# Recognition of a bacterial VRR-NUC domain by a nanobody

Target, a bacterial VRR-NUC domain-containing protein: MRESTLQRRAIEYLRESGAYVFKVVGSAMQQRGTPDILCCYRGRMMGIEFKQPCKKPTKLQEVELQKIRDSGGIGVVIDDLM

Starting nanobody: EVQLVESGGGLVQAGGSLRLSCVASGISIKNLTLAWYRQPPGNERDWVATIILKFTSYADSVKGRFTVSRDNAKNTLYLQMNSLEPEDTATYYCWDSDNRIWGQGTLVTVSS

Folding the sequences together gives this model.
């Protein structure tokens, strides 16, 4: 499954599950390593990176997800919707 | 009283496997956001895996070797650890993200 299809289906599922979902669109003024998706789920910030199987987030992306976890949020990397 | 109790830790040779259990009491784990963390000796507690909704997510260092799952009938969270390496040596904790409750930990030692 292409990463973009994985992302689209995951957004649909998250919204059906009651999450408020914001798709992050990059710009020159944006912090690097920002997750692909930010959402509010059950009152918690959640950051999501989407990767194809056998791919991994960049070191910067890993750091940003860990900052979210350290702040009490949920940071995850998703490569499958099964 | 809500409690999480880990078990299944022990001494294992590199390349081996272990299955950790985290049994919950006083609360149903169904629909909870649950995670495994580990604390290597003399180091900070590191994220290992999360199960949330139908998603599972893993730290890069364990992806492909570890599997998180839950059995709602037994009210138990599992971590299946395969192809263990010495750097996997740590105390493993289960974490209930929704209620912010830690288990007491179970020690895993991987010898070379």
């Amino acid at each position: 499954m292409r990463e973009s299809t994985l992302q689209r289906r995951a957004i649909e599922y998250l919204r059906e599950s009651g999450a408020y979902v914001f798709k992050v669109v990059g710009s020159a003024m944006q912090q690097r390593g920002t997750p692909d998706i930010l959402c509010c789920y059950r009152g918690r910030m959640m950051g999501i990176e989407f990767k194809q199987p056998c791919k991994k987030p960049t070191k910067l992306q890993e750091v940003e997800l860990q900052k979210i976890r350290d702040s009490g949020g949920i940071g995850v990397v998703i490569d499958d919707l099964m | 009283e809500v409690q999480l109790v880990e078990s299944g830790g022990g001494l294992v040779q590199a390349g081996g496997s272990l299955r950790l259990s985290c049994v919950a009491s006083g609360i149903s784990i169904k629909n909870l956001t649950l995670a495994w963390y580990r604390q290597p000796p003399g180091n900070e507690r590191d994220w290992v895996a999360t199960i949330i909704l139908k998603f599972t997510s893993y730290a890069d260092s364990v992806k492909g070797r570890f599997t998180v799952s839950r059995d709602n009938a037994k009210n138990t969270l599992y971590l299946q650890m395969n192809s263990l390496e010495p750097e996997d040596t740590a105390t493993y904790y289960c974490w209930d993200s929704d209620n912010r409750i830690w288990g007491q930990g179970t020690l895993v030692t991987v010898s070379s």

The site combined a helical face of the target (A10, Y13, L14, S17) with strands bearing Y41, M46, I74, V76 and I78. Charged residues, including R42, R44, K56 and D79, bordered this largely hydrophobic surface. The nanobody met it mainly through CDR2, assisted by CDR1, CDR3 and the framework.

All structures and binding effects here are model predictions, and experiments might show otherwise. Nanobody positions are numbered sequentially, without an antibody scheme. Each variant was made from, and compared with, the best design so far, called the template.

## Variant 1

Mutating L to A at position 53 and S to N at position 57, both in CDR2, brought a large predicted loss of binding. Binder L53 had rested against target Y13, S17 and Y41, while binder S57 touched V76 and hydrogen-bonded to the V77 backbone. No reliable complex emerged, so neither mutation could be singled out.

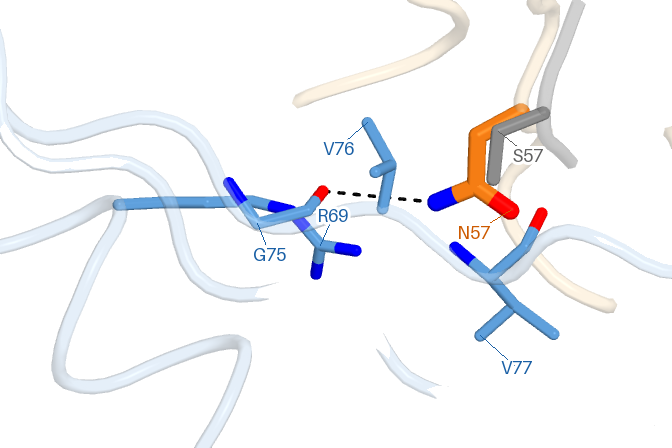
S to N at position 57 near target V76 and V77, with the old side chain gray, the new one orange and target residues blue. Only one of the repeated predictions is pictured each time, with dashes for its possible hydrogen bonds; the discussion ignores those that don't recur across predictions.

## Variant 2

The variant with F to L at position 55 and S to W at position 57 was predicted to bind far less strongly. The CDR2 ring of F55 had lain among target A10, Y13, L14, I78 and L81. The model could not place this variant; leucine may have underfilled that pocket, or tryptophan crowded the adjacent strand.

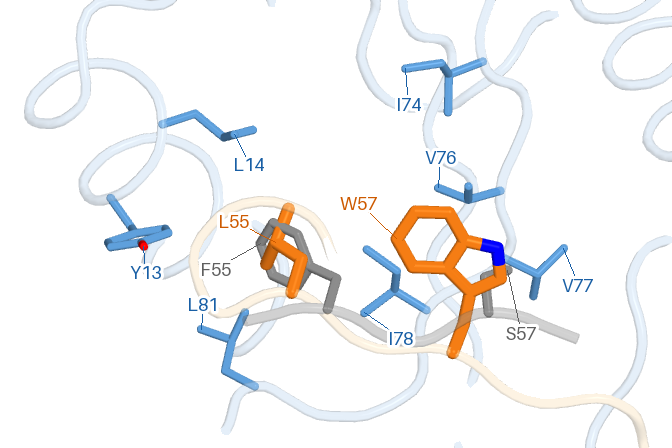
F to L at position 55 and S to W at position 57, with target Y13, L14, V76 and I78.

## Variant 3

The computed effect of L to I at position 53 with K to E at position 54 was strongly negative. Isoleucine kept the leucine's partners. Glutamate still lay against target Y13, with a different hydrogen bond replacing the backbone one, and binder I52 lost target I74. These modest shifts did not explain so large a loss.

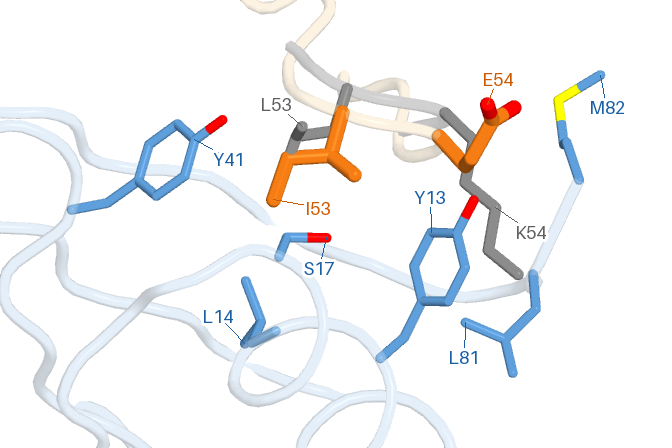
L to I at position 53 and K to E at position 54, with target Y13, S17 and Y41.

## Variant 4

With I to Y at position 52 and K to Q at position 54, the binder was expected to hold the target far less tightly than the template. I52 of CDR2 had nestled against target Y41, M46 and I74. The new arrangement was uncertain, but tyrosine may have been too large there.

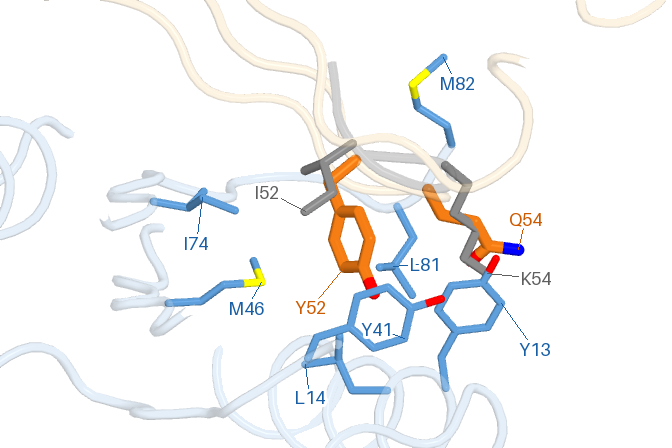
I to Y at position 52 and K to Q at position 54, with target Y13, Y41, M46 and I74.

## Variant 5

Carrying T to W at position 33 and S to R at position 97, the binder formed a much weaker modelled interaction. T33 of CDR1 had touched target I74, and S97 of CDR3 had hydrogen-bonded to target R44. No dependable structure resulted. Tryptophan's bulk and repulsion between arginines were both plausible causes.

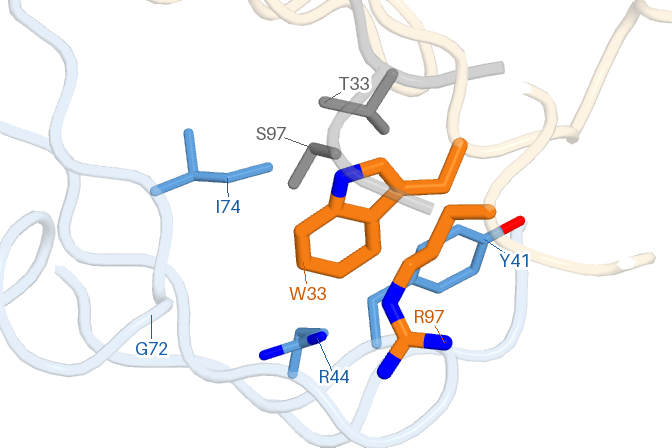
T to W at position 33 and S to R at position 97, with target R44 and I74.

## Variant 6

With T to D at position 33 and I to L at position 52, the binder was expected to bind less tightly. Aspartate stayed against target I74 and added a salt bridge to R44, while leucine kept the isoleucine's partners. Holding a charge beside hydrophobic I74 may have cost more than the bridge returned.

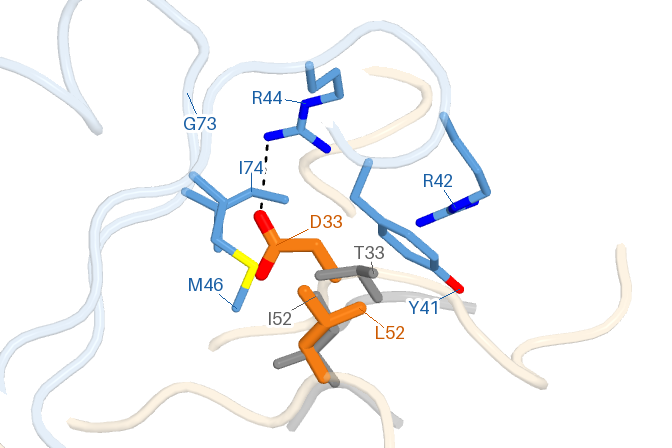
T to D at position 33 and I to L at position 52, with target Y41, R44, M46 and I74.

## Variant 7

Mutating F to W at position 55 and R to E at position 100 brought a predicted gain in binding. Tryptophan occupied the same pocket, though without touching target L81. In CDR3, R100 had placed a positive charge near target R44; glutamate instead lay against R44 and formed a salt bridge. Relief of repulsion was a likely contributor, although neither mutation was isolated. This variant became the template.

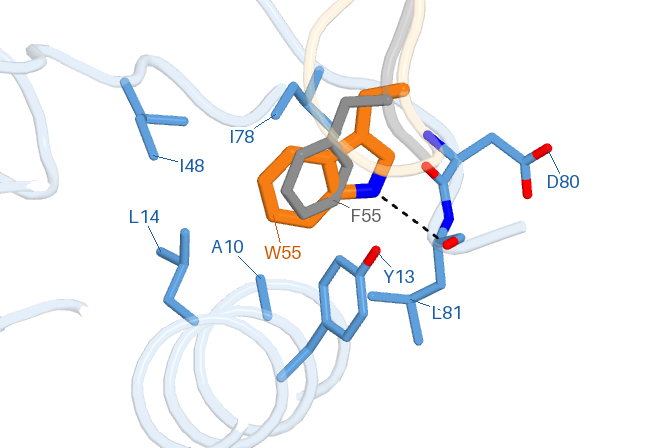
F to W at position 55, with target A10, Y13, L14 and I78.

## Variant 8

The variant with S to F at position 57 and S to T at position 97 was predicted to bind less strongly. Threonine kept the backbone hydrogen bond to target R44. Phenylalanine reached target I78 but gave up the bond to V77. Binder W47, T50 and I52 lost target R69, V76 and I74, respectively, suggesting that the ring pried the surfaces apart.

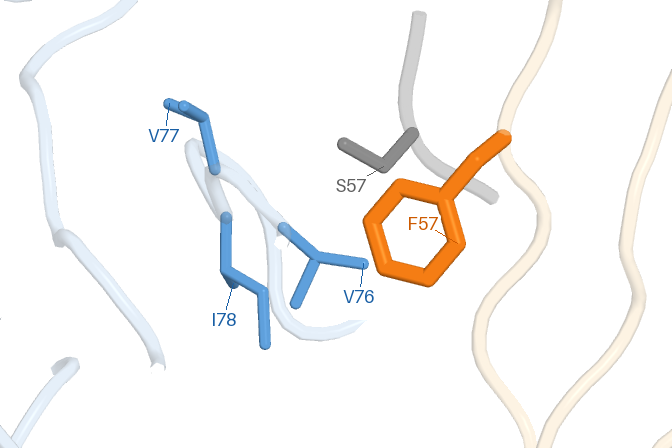
S to F at position 57, with target V76, V77 and I78.

## Variant 9

The computed effect of T to Y at position 50 with S to G at position 57 was negative. In CDR2, tyrosine kept the threonine's contact with target V76 and added I74, while binder W95 reached target R44. However, binder T33 and I52 lost I74, perhaps displaced by the ring. Glycine, lacking a hydroxyl, only grazed V77.

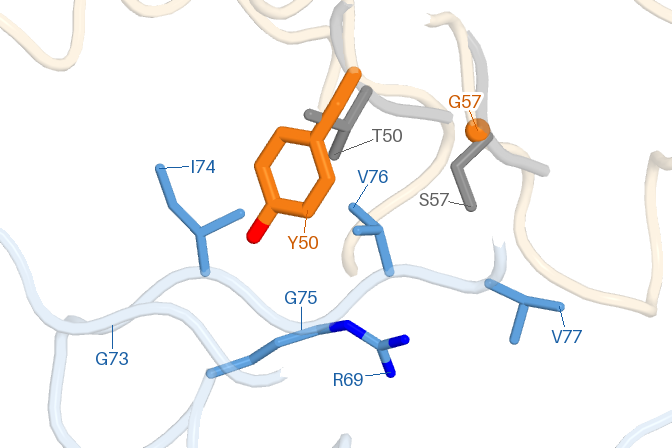
T to Y at position 50 and S to G at position 57, with target I74, V76 and V77.

## Variant 10

With L to P at position 53 and D to P at position 98, the binder was expected to hold the target far less tightly. D98 of CDR3 had formed a salt bridge with target R42 and a backbone hydrogen bond with R44. The complex could not be modelled reliably. Proline lacks both charge and an amide hydrogen, and may have distorted either loop.

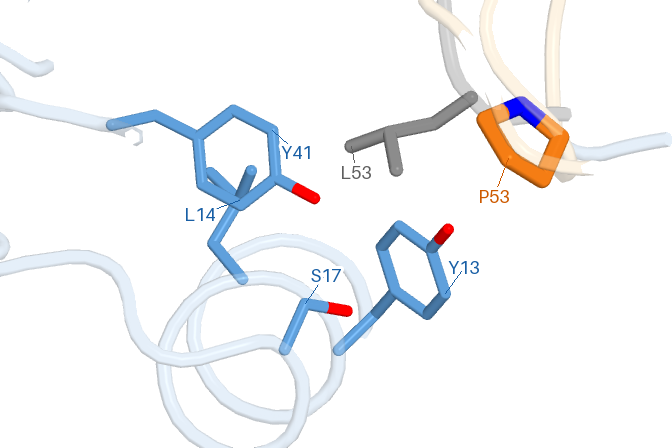
L to P at position 53, with target Y13, S17 and Y41.

## Variant 11

Carrying T to W at position 33 and I to L at position 52, the binder formed a much weaker modelled interaction. Both original residues had touched target I74, and no convincing fit survived. Since L52 had still allowed a complex in variant 6, suspicion fell on tryptophan.

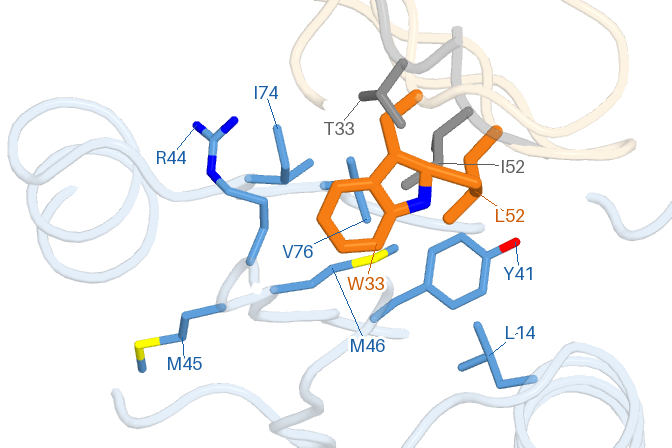
T to W at position 33 and I to L at position 52, with target Y41, M46 and I74.

## Variant 12

With S to F at position 57 and E to W at position 100, the binder was expected to bind far less tightly. Its placement was uncertain. The mutations removed the side chains that bonded to target V77 and R44, and these losses may have compounded.

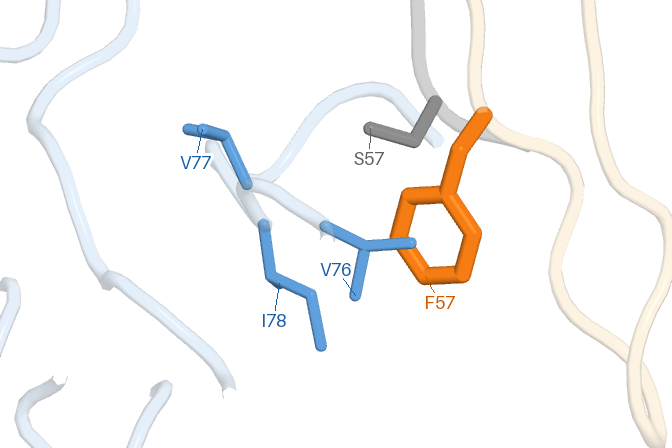
S to F at position 57, with target V76, V77 and I78.

## Variant 13

Mutating W to F at position 55 and D to V at position 98 brought a predicted loss of binding. Restored phenylalanine regained target L81, but valine scarcely reached R42 or R44, and binder I52 lost target I74. The missing salt bridge to R42 was a plausible cause, though the smaller ring may have contributed.

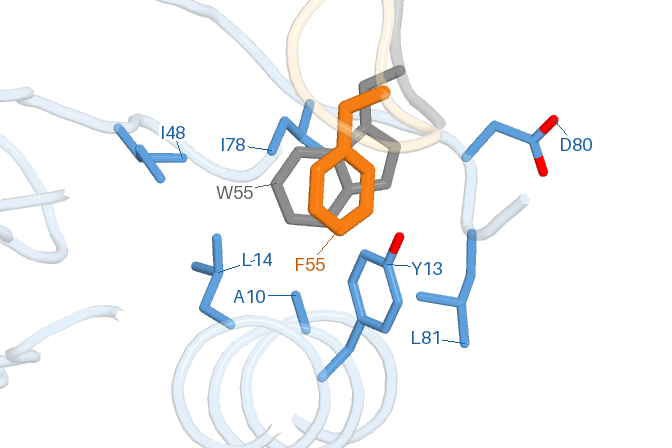
W to F at position 55, with target A10, Y13, L14 and I78.

## Variant 14

The variant with T to V at position 33 and L to I at position 53 was predicted to bind less strongly. Valine added target Y41 to its I74 contact, but isoleucine no longer reached S17. Binder I52 traded Y41 for V76, and K54 lost its backbone hydrogen bond to target Y13. As in variant 3, branching near the backbone at position 53 may have unsettled CDR2.

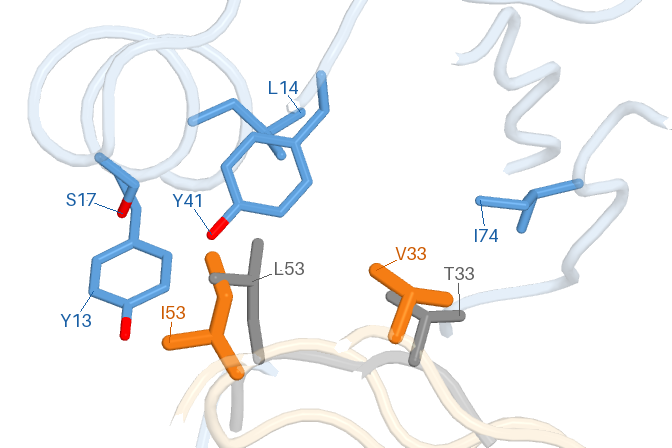
T to V at position 33 and L to I at position 53, with target Y13, S17, Y41 and I74.

## Variant 15

The computed effect of T to Y at position 56 with E to Y at position 100 was roughly neutral. T56 of CDR2 had only brushed target V77, and its replacement found no lasting partner. Y100 lay against target R44 and hydrogen-bonded to it and to the G72 backbone, apparently offsetting the lost salt bridge. The template was retained.

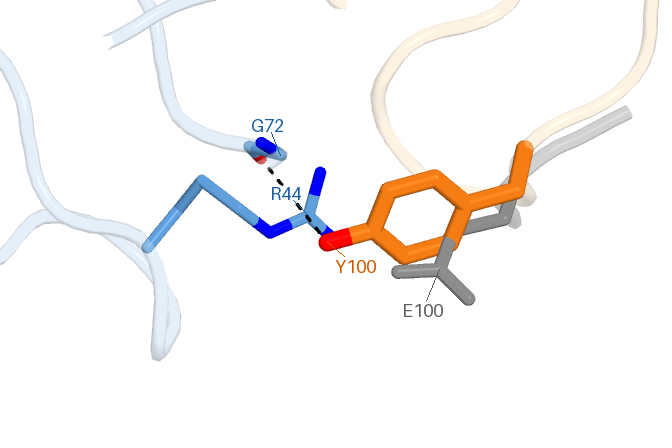
E to Y at position 100, with target R44 and G72.

## Variant 16

With K to M at position 54 and S to Y at position 57, the binder was expected to hold the target far less tightly. K54 had lain against target Y13 and M82. No trustworthy complex was obtained, consistent with other rings at position 57, although methionine could not be cleared.

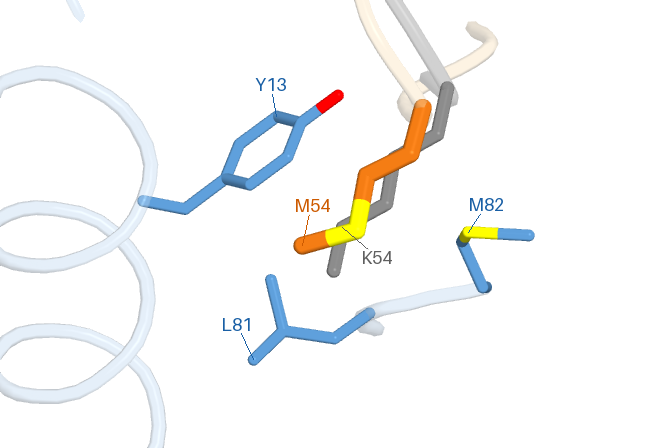
K to M at position 54, with target Y13, L81 and M82.

## Variant 17

Carrying T to F at position 33 and S to F at position 57, the binder formed a much weaker modelled interaction. Rings replaced small residues facing target I74 and V76, and the model found no settled arrangement, perhaps for lack of room.

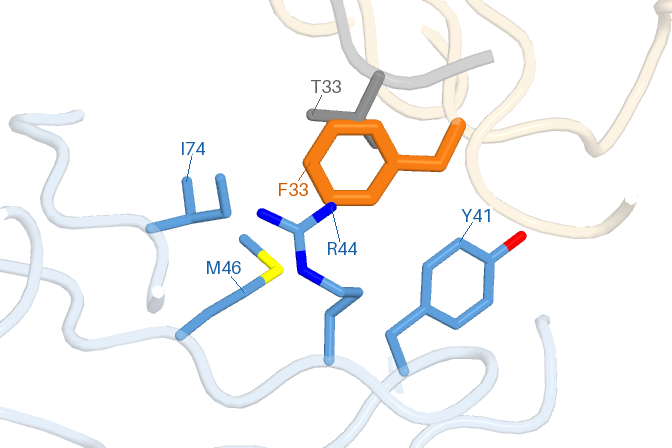
T to F at position 33, with target Y41, M46 and I74.

## Variant 18

With I to V at position 52 and S to N at position 97, the binder was expected to bind more tightly. Valine released target M46 but kept Y41 and I74. Asparagine preserved the backbone hydrogen bond to target R44 and added a bond to the G72 backbone. Binder W55 now reached target I48, suggesting deeper seating. Credit could not be divided, and both mutations were carried forward.

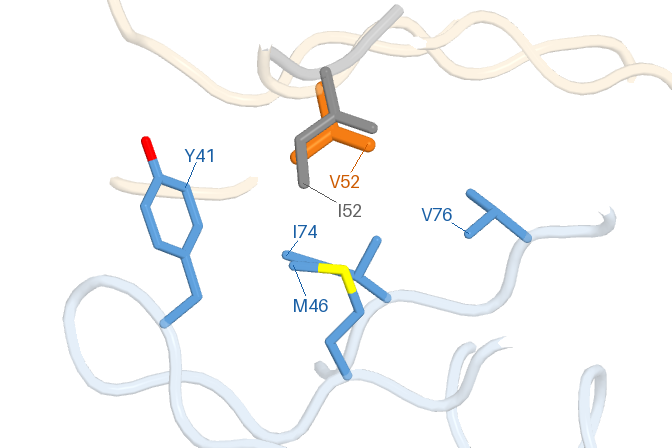
I to V at position 52, with target Y41, M46 and I74.

## The final design and the target's preferences

The best design overall was variant 18: EVQLVESGGGLVQAGGSLRLSCVASGISIKNLTLAWYRQPPGNERDWVATIVLKWTSYADSVKGRFTVSRDNAKNTLYLQMNSLEPEDTATYYCWDNDNEIWGQGTLVTVSS

It differed from the start by V52, W55, N97 and E100. Its predicted binding was far better, although the modelled interface carried only moderate confidence.

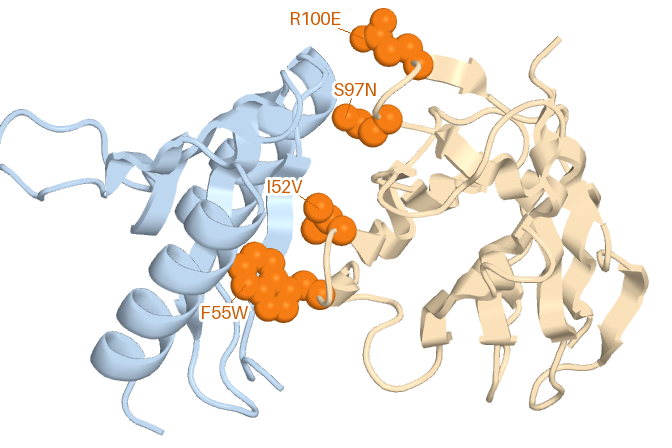
The final complex, with the target pale blue, the binder pale orange and the mutated side chains as orange spheres.

Because mutations came in pairs, preferences at single positions remained inferences. In CDR2, the predictions favored a large aromatic at 55 for the pocket around target Y13, L14 and I78, flanked by compact V52, L53 and K54. Small hydroxyl-bearing residues at 33, 50 and 57 suited the strand from target I74 to V77, with serine at 57 bonding to its backbone.

In CDR3, they favored polar partners for the target's arginines: aspartate at 98 for R42, glutamate or tyrosine at 100 for R44, and asparagine at 97 reaching G72. Framework D60 and K63, never varied, paired with target K56 and D79.

The predictions argued against rings at binder positions 33, 50, 52 and 57, any tested replacement of L53 or S57, and positive charge near target R44. New contacts did not help when established ones were lost in exchange.